# Nanobody mutations against a Pseudomonas cupin

Target, a cupin from Pseudomonas (possibly one domain of it): MEMEKEAFLQLLAAEGFGTVVEVEREAFGTLDSHAHNFEAMALILHGSLVIHKSDGDFTYNSGDIFHLECNQPHSEVFGEHGVRYLVGRK

Starting nanobody binder, numbered sequentially along the chain: QVQLVESGGGLVQAGGSLRLSCAASERISVRSPAGWFRQAPGKEREFVAAIFGFGGLTDYADSVKGRFTISRDNNKNTISLQMNSLKPEDTAVYYCAAGGSGFVRGRNDNYDHWGQGTQVTVSS

Backbone model:
Amino acid sequence: MEMEKEAFLQLLAAEGFGTVVEVEREAFGTLDSHAHNFEAMALILHGSLVIHKSDGDFTYNSGDIFHLECNQPHSEVFGEHGVRYLVGRK
Amino acid sequence: QVQLVESGGGLVQAGGSLRLSCAASERISVRSPAGWFRQAPGKEREFVAAIFGFGGLTDYADSVKGRFTISRDNNKNTISLQMNSLKPEDTAVYYCAAGGSGFVRGRNDNYDHWGQGTQVTVSS
């Protein structure tokens, strides 16, 4: 069952994620290894992405949630339909 | 250290119901998923159900959708699986899992903590 946006926004508020933005990425795009100075939690609204982390590669499809710790190194590969997701940051 | 202990397994006739319970020794973060997996003899462990954060975020394997209901009580540190309309093919050892990061359906994932399992046997 896909997660509803409203339930996800309530989770973000309960966990203290204040800044919420929507991100869209092009099909077959990539982002090389990087890290953020914030913690992120995101709901995939459409498409897919793969996140490469030190503990493995993780594929996220519509309805899935990814979580990245502050300063966590990762790279990203976007699926054949790109990806659109709603992300909270703190 | 979080420890998970399953209970509620047993022998039941087809069409019957069972409720599995999983008690955690410590609170599991609402940012972490919790779920149930199962393994029948000679088969790979397979996903059954998962729940994430607040109780409105759930996922089920197609084979159990409409028959099984996962729930989570964060105050009591328990995860439950209500299994209705049981079939012989539901026979398996059921494992509780919790912890990790993110919420991804249908994978034998990087859960931090696993229970030892409880046997469910459905007779025809």

All structures and effects on binding here are computed predictions, not measurements.

## Round 1: F52→A

What happens when the binder's CDR2 residue F52 shrinks to alanine?

Result: The variant ranks lower than the starting design, which remains the incumbent. F52 rests against target L11, M41 and I65, whereas the alanine variant has no reliable pose. A methyl group probably cannot cover this hydrophobic patch as the ring does.

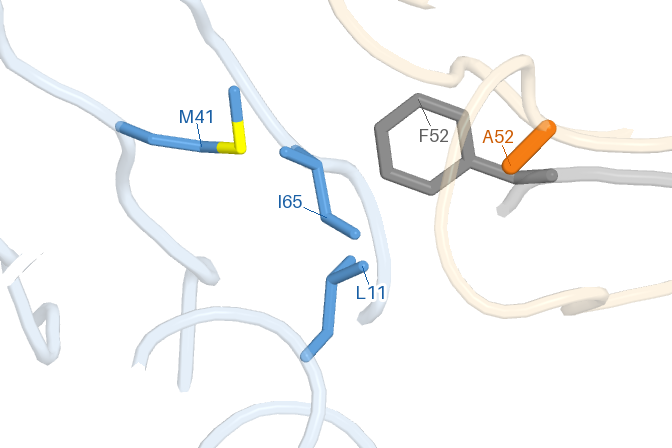
F52→A beside target L11, M41 and I65, with the old side chain gray, the new one orange and target residues blue. Here and below, any dashes link polar atoms that lie close in one sampled model; the text counts only contacts that most of the models share.

## Round 2: G53→W

How does tryptophan fare in place of the neighboring G53?

Result: The calculation disfavors it. Glycine only grazes target L11, and with tryptophan the binder cannot be placed confidently. The large ring may not fit, or the loop may need glycine's backbone freedom.

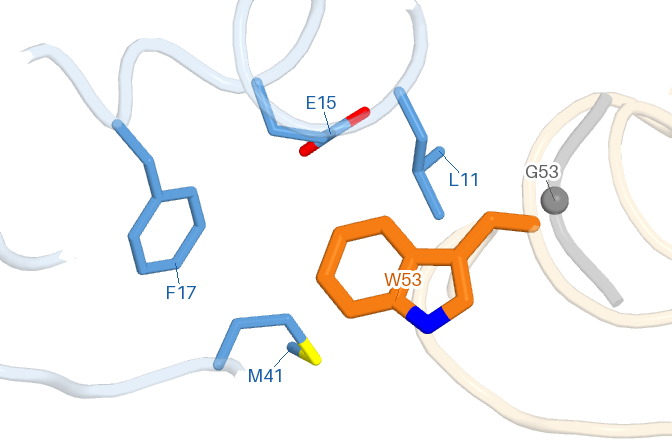
G53→W with target L11, E15, F17 and M41.

## Round 3: L57→E

What does a negative charge do at L57 in CDR2?

Result: The mutation is predicted to be damaging. Leucine lies against target A7 and I65, while glutamate leaves the pose uncertain. Those nonpolar partners offer a carboxylate nothing in return for shedding water, a likely reason for the decline.

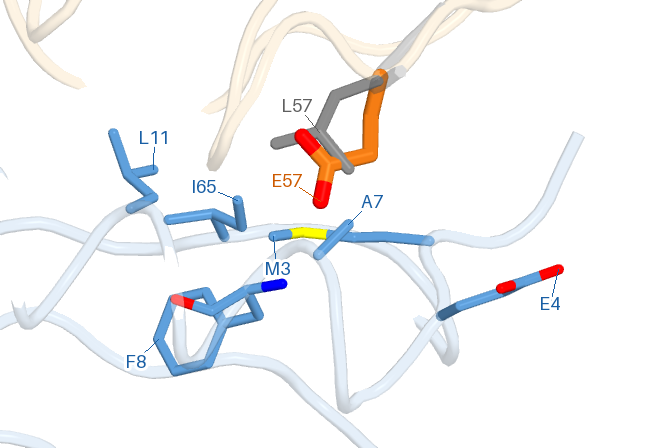
L57→E overlaid on the incumbent's pose, with target M3, E4, A7, F8, L11 and I65.

## Round 4: R107→Y

How does the design respond to tyrosine at R107 in CDR3?

Result: It ranks lower. The arginine has no consistent target partner at this stage, yet its replacement yields no dependable pose. The contacts do not explain this.

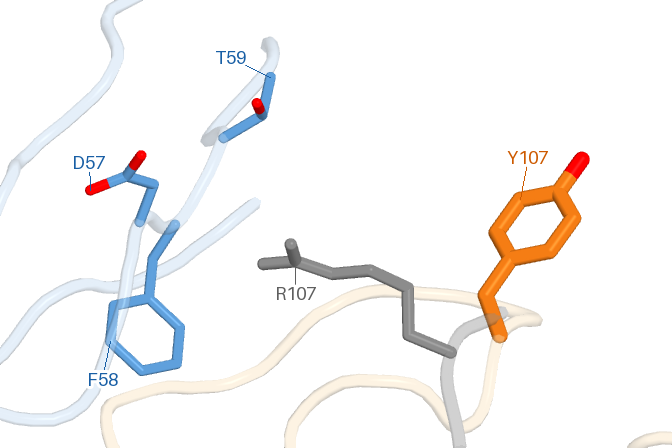
R107→Y with target D57, F58 and T59.

## Round 5: D59→L

What follows from swapping the binder's D59, in CDR2, for leucine?

Result: The swap is disfavored, and the modelled complex becomes uncertain. The aspartate makes no lasting contact with the target, so no lost interaction accounts for the outcome.

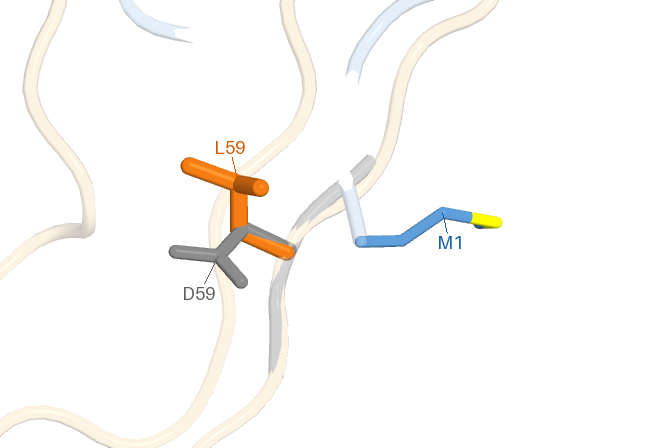
D59→L overlaid on the incumbent's pose, with target M1.

## Round 6: F103→R

How does arginine compare with F103 in CDR3?

Result: Arginine ranks lower. F103 packs against target I65 and also shares a backbone-to-backbone hydrogen bond with it, but the variant has no trustworthy pose. Arginine could make that same bond, so the likelier problem is a charged side chain replacing a hydrophobic ring.

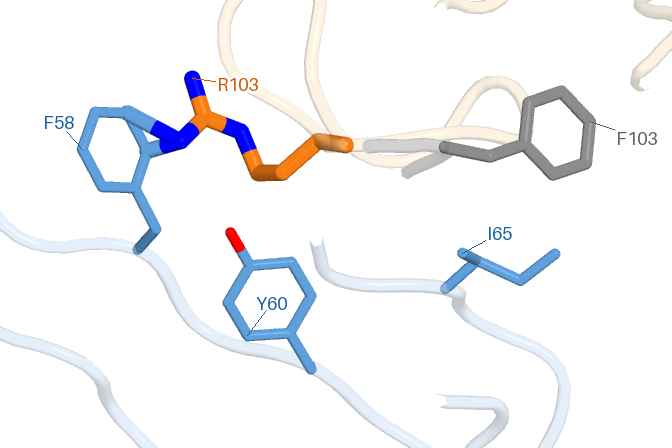
F103→R with target F58, Y60 and I65.

## Round 7: F103→H

And what about histidine, another ring, at that position?

Result: This too is predicted to be damaging. The model gives no confident arrangement to replace the one pairing F103 with target I65. Histidine is smaller and more polar, which suggests that a flat ring alone is insufficient.

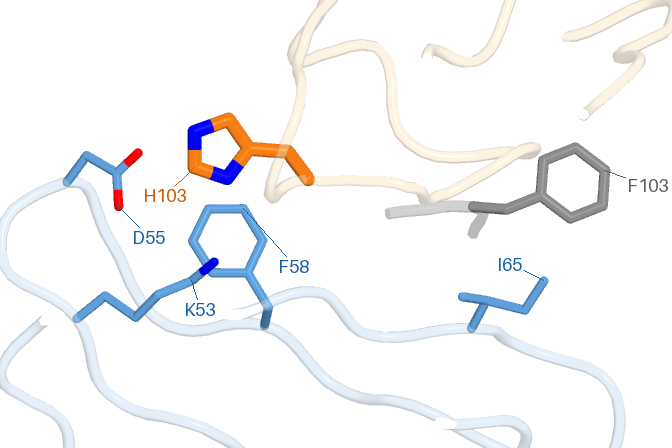
F103→H overlaid on the incumbent's pose, with target K53, D55, F58 and I65.

## Round 8: R107→I

What does branched, nonpolar isoleucine do at binder position 107?

Result: The calculation disfavors it. As with tyrosine, the pose becomes unreliable although the arginine has no stable contact to lose. Arginine's charge or reach may matter in a way these contacts do not show.

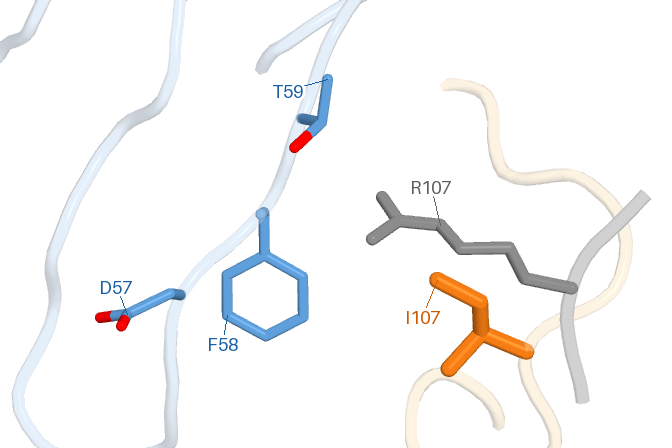
R107→I overlaid on the incumbent's pose, with target D57, F58 and T59.

## Round 9: S101→G

What is the effect of removing the side chain of S101 in CDR3?

Result: The design ranks lower. Serine only brushes target K53 and H67, but the glycine variant does not settle into a confident pose. Losing the hydroxyl or loosening the loop could be responsible.

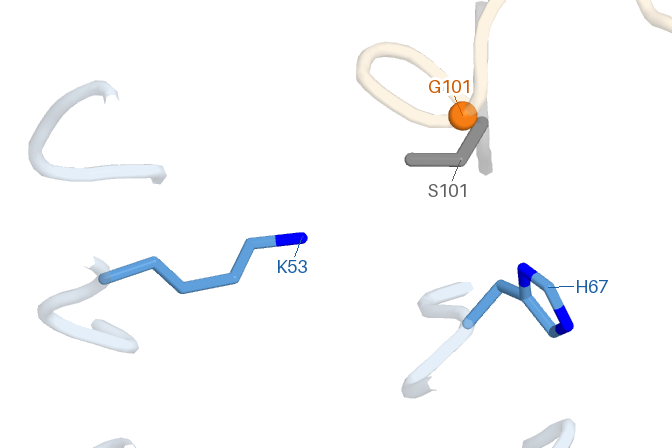
S101→G overlaid on the incumbent's pose, with target K53 and H67.

## Round 10: D59→R

What happens when the charge at the binder's D59 is reversed?

Result: The reversal is predicted to be damaging, so the starting design is still the incumbent. Like leucine, arginine leaves the binder's placement in doubt. Since D59 has no regular target partner, it may instead support the nanobody's own shape.

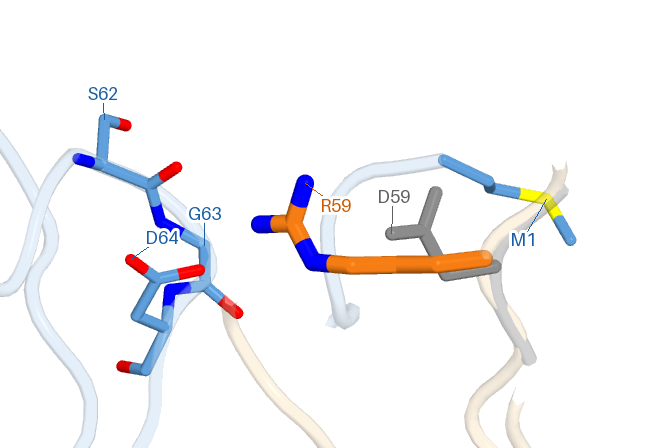
D59→R overlaid on the incumbent's pose, with target M1, S62, G63 and D64.

## Round 11: F54→G

How does the design fare with glycine replacing F54 in CDR2?

Result: It ranks far higher and becomes the incumbent. The ring lies on target L11 and A14, whereas glycine hardly reaches L11. Elsewhere, binder R31 gains packing against target F17, and binder S101 gains a hydrogen bond to the backbone of target H67. Removing the bulk plausibly lets the other loops seat better.

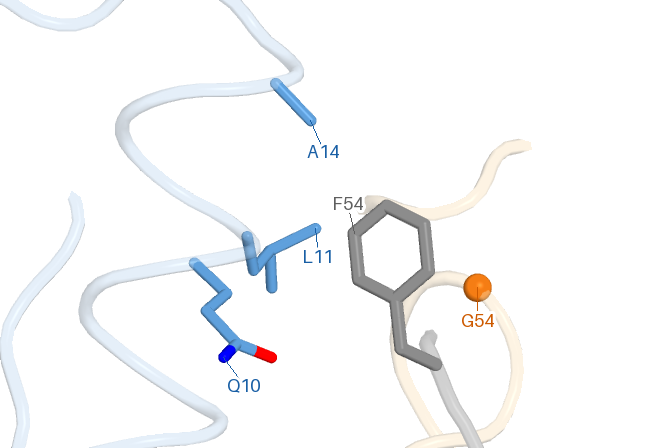
F54→G with target Q10, L11 and A14.

## Round 12: R31→N

What does asparagine do in place of R31 in CDR1?

Result: The calculation strongly disfavors it. Arginine forms salt bridges with target E15 and E39 and packs against F17, M41 and H67, despite the like charge of nearby K90. Short, neutral asparagine keeps only M41. A new hydrogen bond from the backbone of binder S101 to target Y60 apparently cannot compensate.

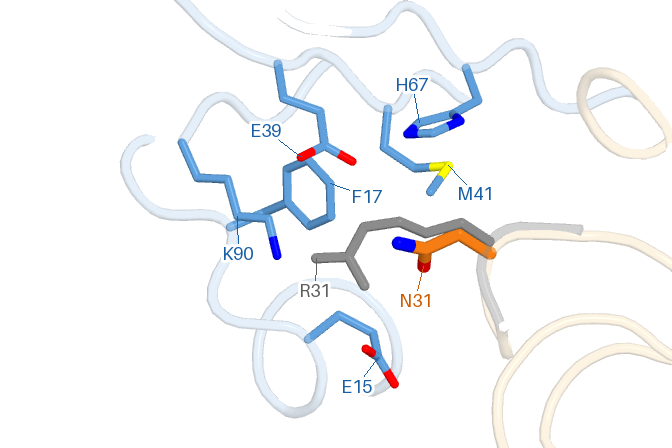
R31→N with target E15, F17, E39, M41, H67 and K90.

## Round 13: N110→R

What comes of lengthening N110 in CDR3 to arginine?

Result: The mutation is predicted to be tolerated, ranking about level, and is not carried forward. Asparagine just skims target F58, while arginine packs against it and hydrogen-bonds to the backbone of target D57. The cost of ordering a long, flexible side chain may cancel these gains.

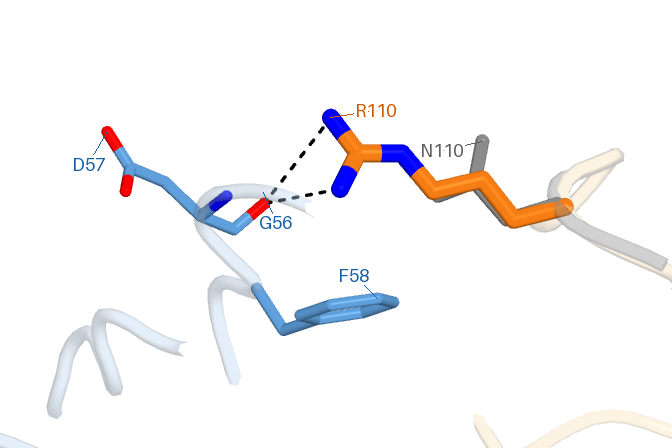
N110→R with target G56, D57 and F58.

## Round 14: L57→I

How does isoleucine compare with its isomer at the binder's L57?

Result: Isoleucine is predicted to be advantageous and joins F54→G in the incumbent. In the preceding incumbent, leucine touches target E4 and A7; isoleucine touches A7 and I65. Trading an acidic neighbor for a hydrophobic one probably suits it, consistent with glutamate's lower ranking here.

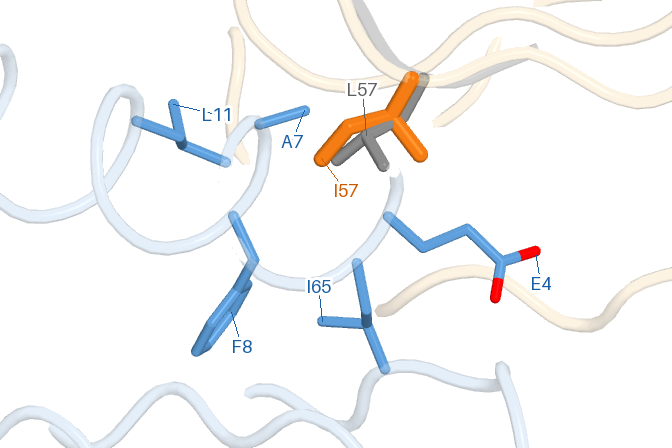
L57→I with target E4, A7, F8, L11 and I65.

## Round 15: F103→S

What happens with a small hydroxyl-bearing side chain at the binder's F103?

Result: Serine ranks far lower. The incumbent's packing and backbone bond with target I65 give way to an uncertain pose. Together with arginine and histidine, this suggests that the position needs hydrophobic bulk.

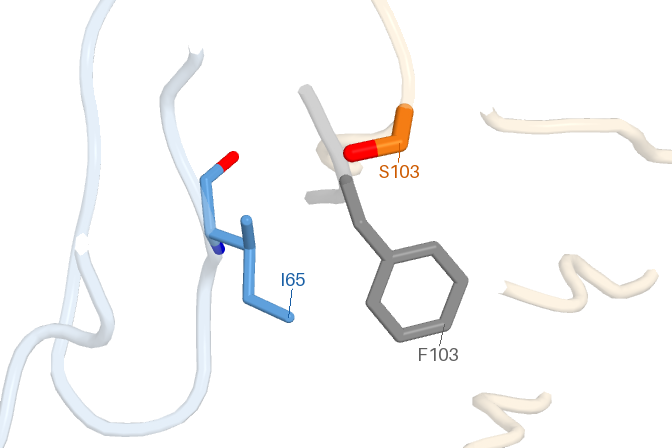
F103→S with target I65.

## Round 16: G102→L

What does leucine do at the adjacent G102 in CDR3?

Result: It is predicted to be severely damaging. Glycine lightly touches target I65, F66 and H67, and no reliable pose emerges with leucine. The loop probably runs too close to this strand for a large side chain, which could disturb binder F103's backbone bond.

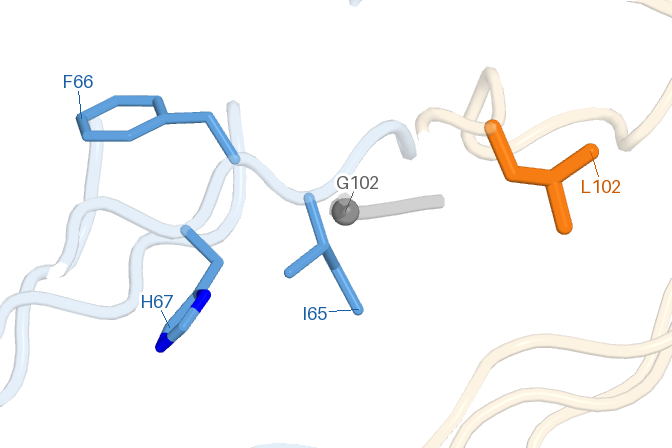
G102→L overlaid on the incumbent's pose, with target I65, F66 and H67.

## Round 17: R31→A

How does trimming the binder's R31 to alanine turn out?

Result: The variant ranks lower. Alanine retains contact with target H67 but loses the salt bridges to E15 and E39 and the packing against F17 and M41. Binder I57 picks up target L11, without offsetting the loss. As with asparagine, arginine's length and charge seem to be missed.

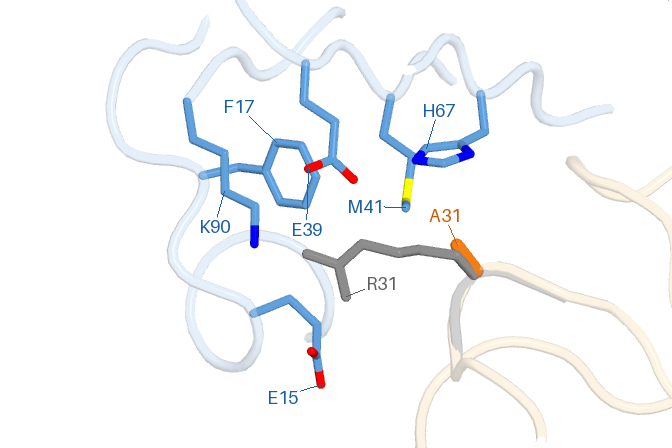
R31→A with target E15, F17, E39, M41, H67 and K90.

## Round 18: G56→Q

What follows when G56 in CDR2 becomes glutamine?

Result: The calculation favors it, making this the new incumbent. Glycine scarcely meets target A7, whereas glutamine packs against Q10 and L11 on the same helix. Binder I57 also gains target F8, while binder R31 loses target M41. Fuller coverage of the helix likely outweighs that loss.

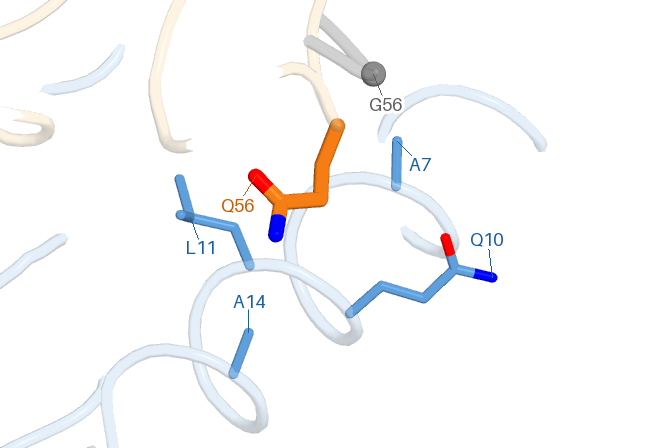
G56→Q with target A7, Q10, L11 and A14.

## What this target wants

The best design carries F54→G + G56→Q + L57→I, ranks far higher than the start and has a confidently predicted interface.

Its sequence: QVQLVESGGGLVQAGGSLRLSCAASERISVRSPAGWFRQAPGKEREFVAAIFGGGQITDYADSVKGRFTISRDNNKNTISLQMNSLKPEDTAVYYCAAGGSGFVRGRNDNYDHWGQGTQVTVSS

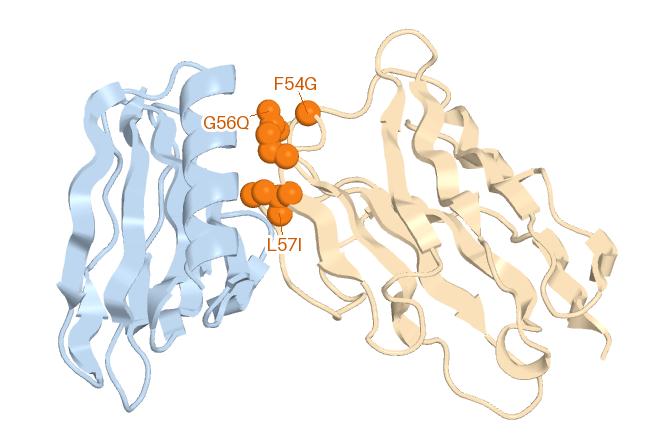
The final complex, with the target pale blue, the binder pale orange and side chains that differ from the start as orange spheres.

The predictions favor hydrophobic binder residues around target I65: F52, which also covers L11 and M41; I57, which also meets A7 and F8; and F103, which adds a backbone hydrogen bond. Along the target helix, they favor glycine at binder position 54 and glutamine at 56, against Q10 and L11. Binder position 31 does best with long, positive arginine reaching target E15 and E39.

In CDR3, S101 and R107 are worth keeping, and in the final model they hydrogen-bond to the backbones of target H67 and T59, respectively. Binder V30 packs against target E15, V104 meets Y60 and D64, and R105 forms a salt bridge with E4 and hydrogen bonds with G63 and D64, though these three binder positions are untested.

The calculation disfavors bulk at binder positions 53, 54 and 102, alanine at 52, negative charge at 57, polar replacements at 103 and short, neutral side chains at 31. It also favors leaving the binder's D59 in place, despite its lack of a steady target contact.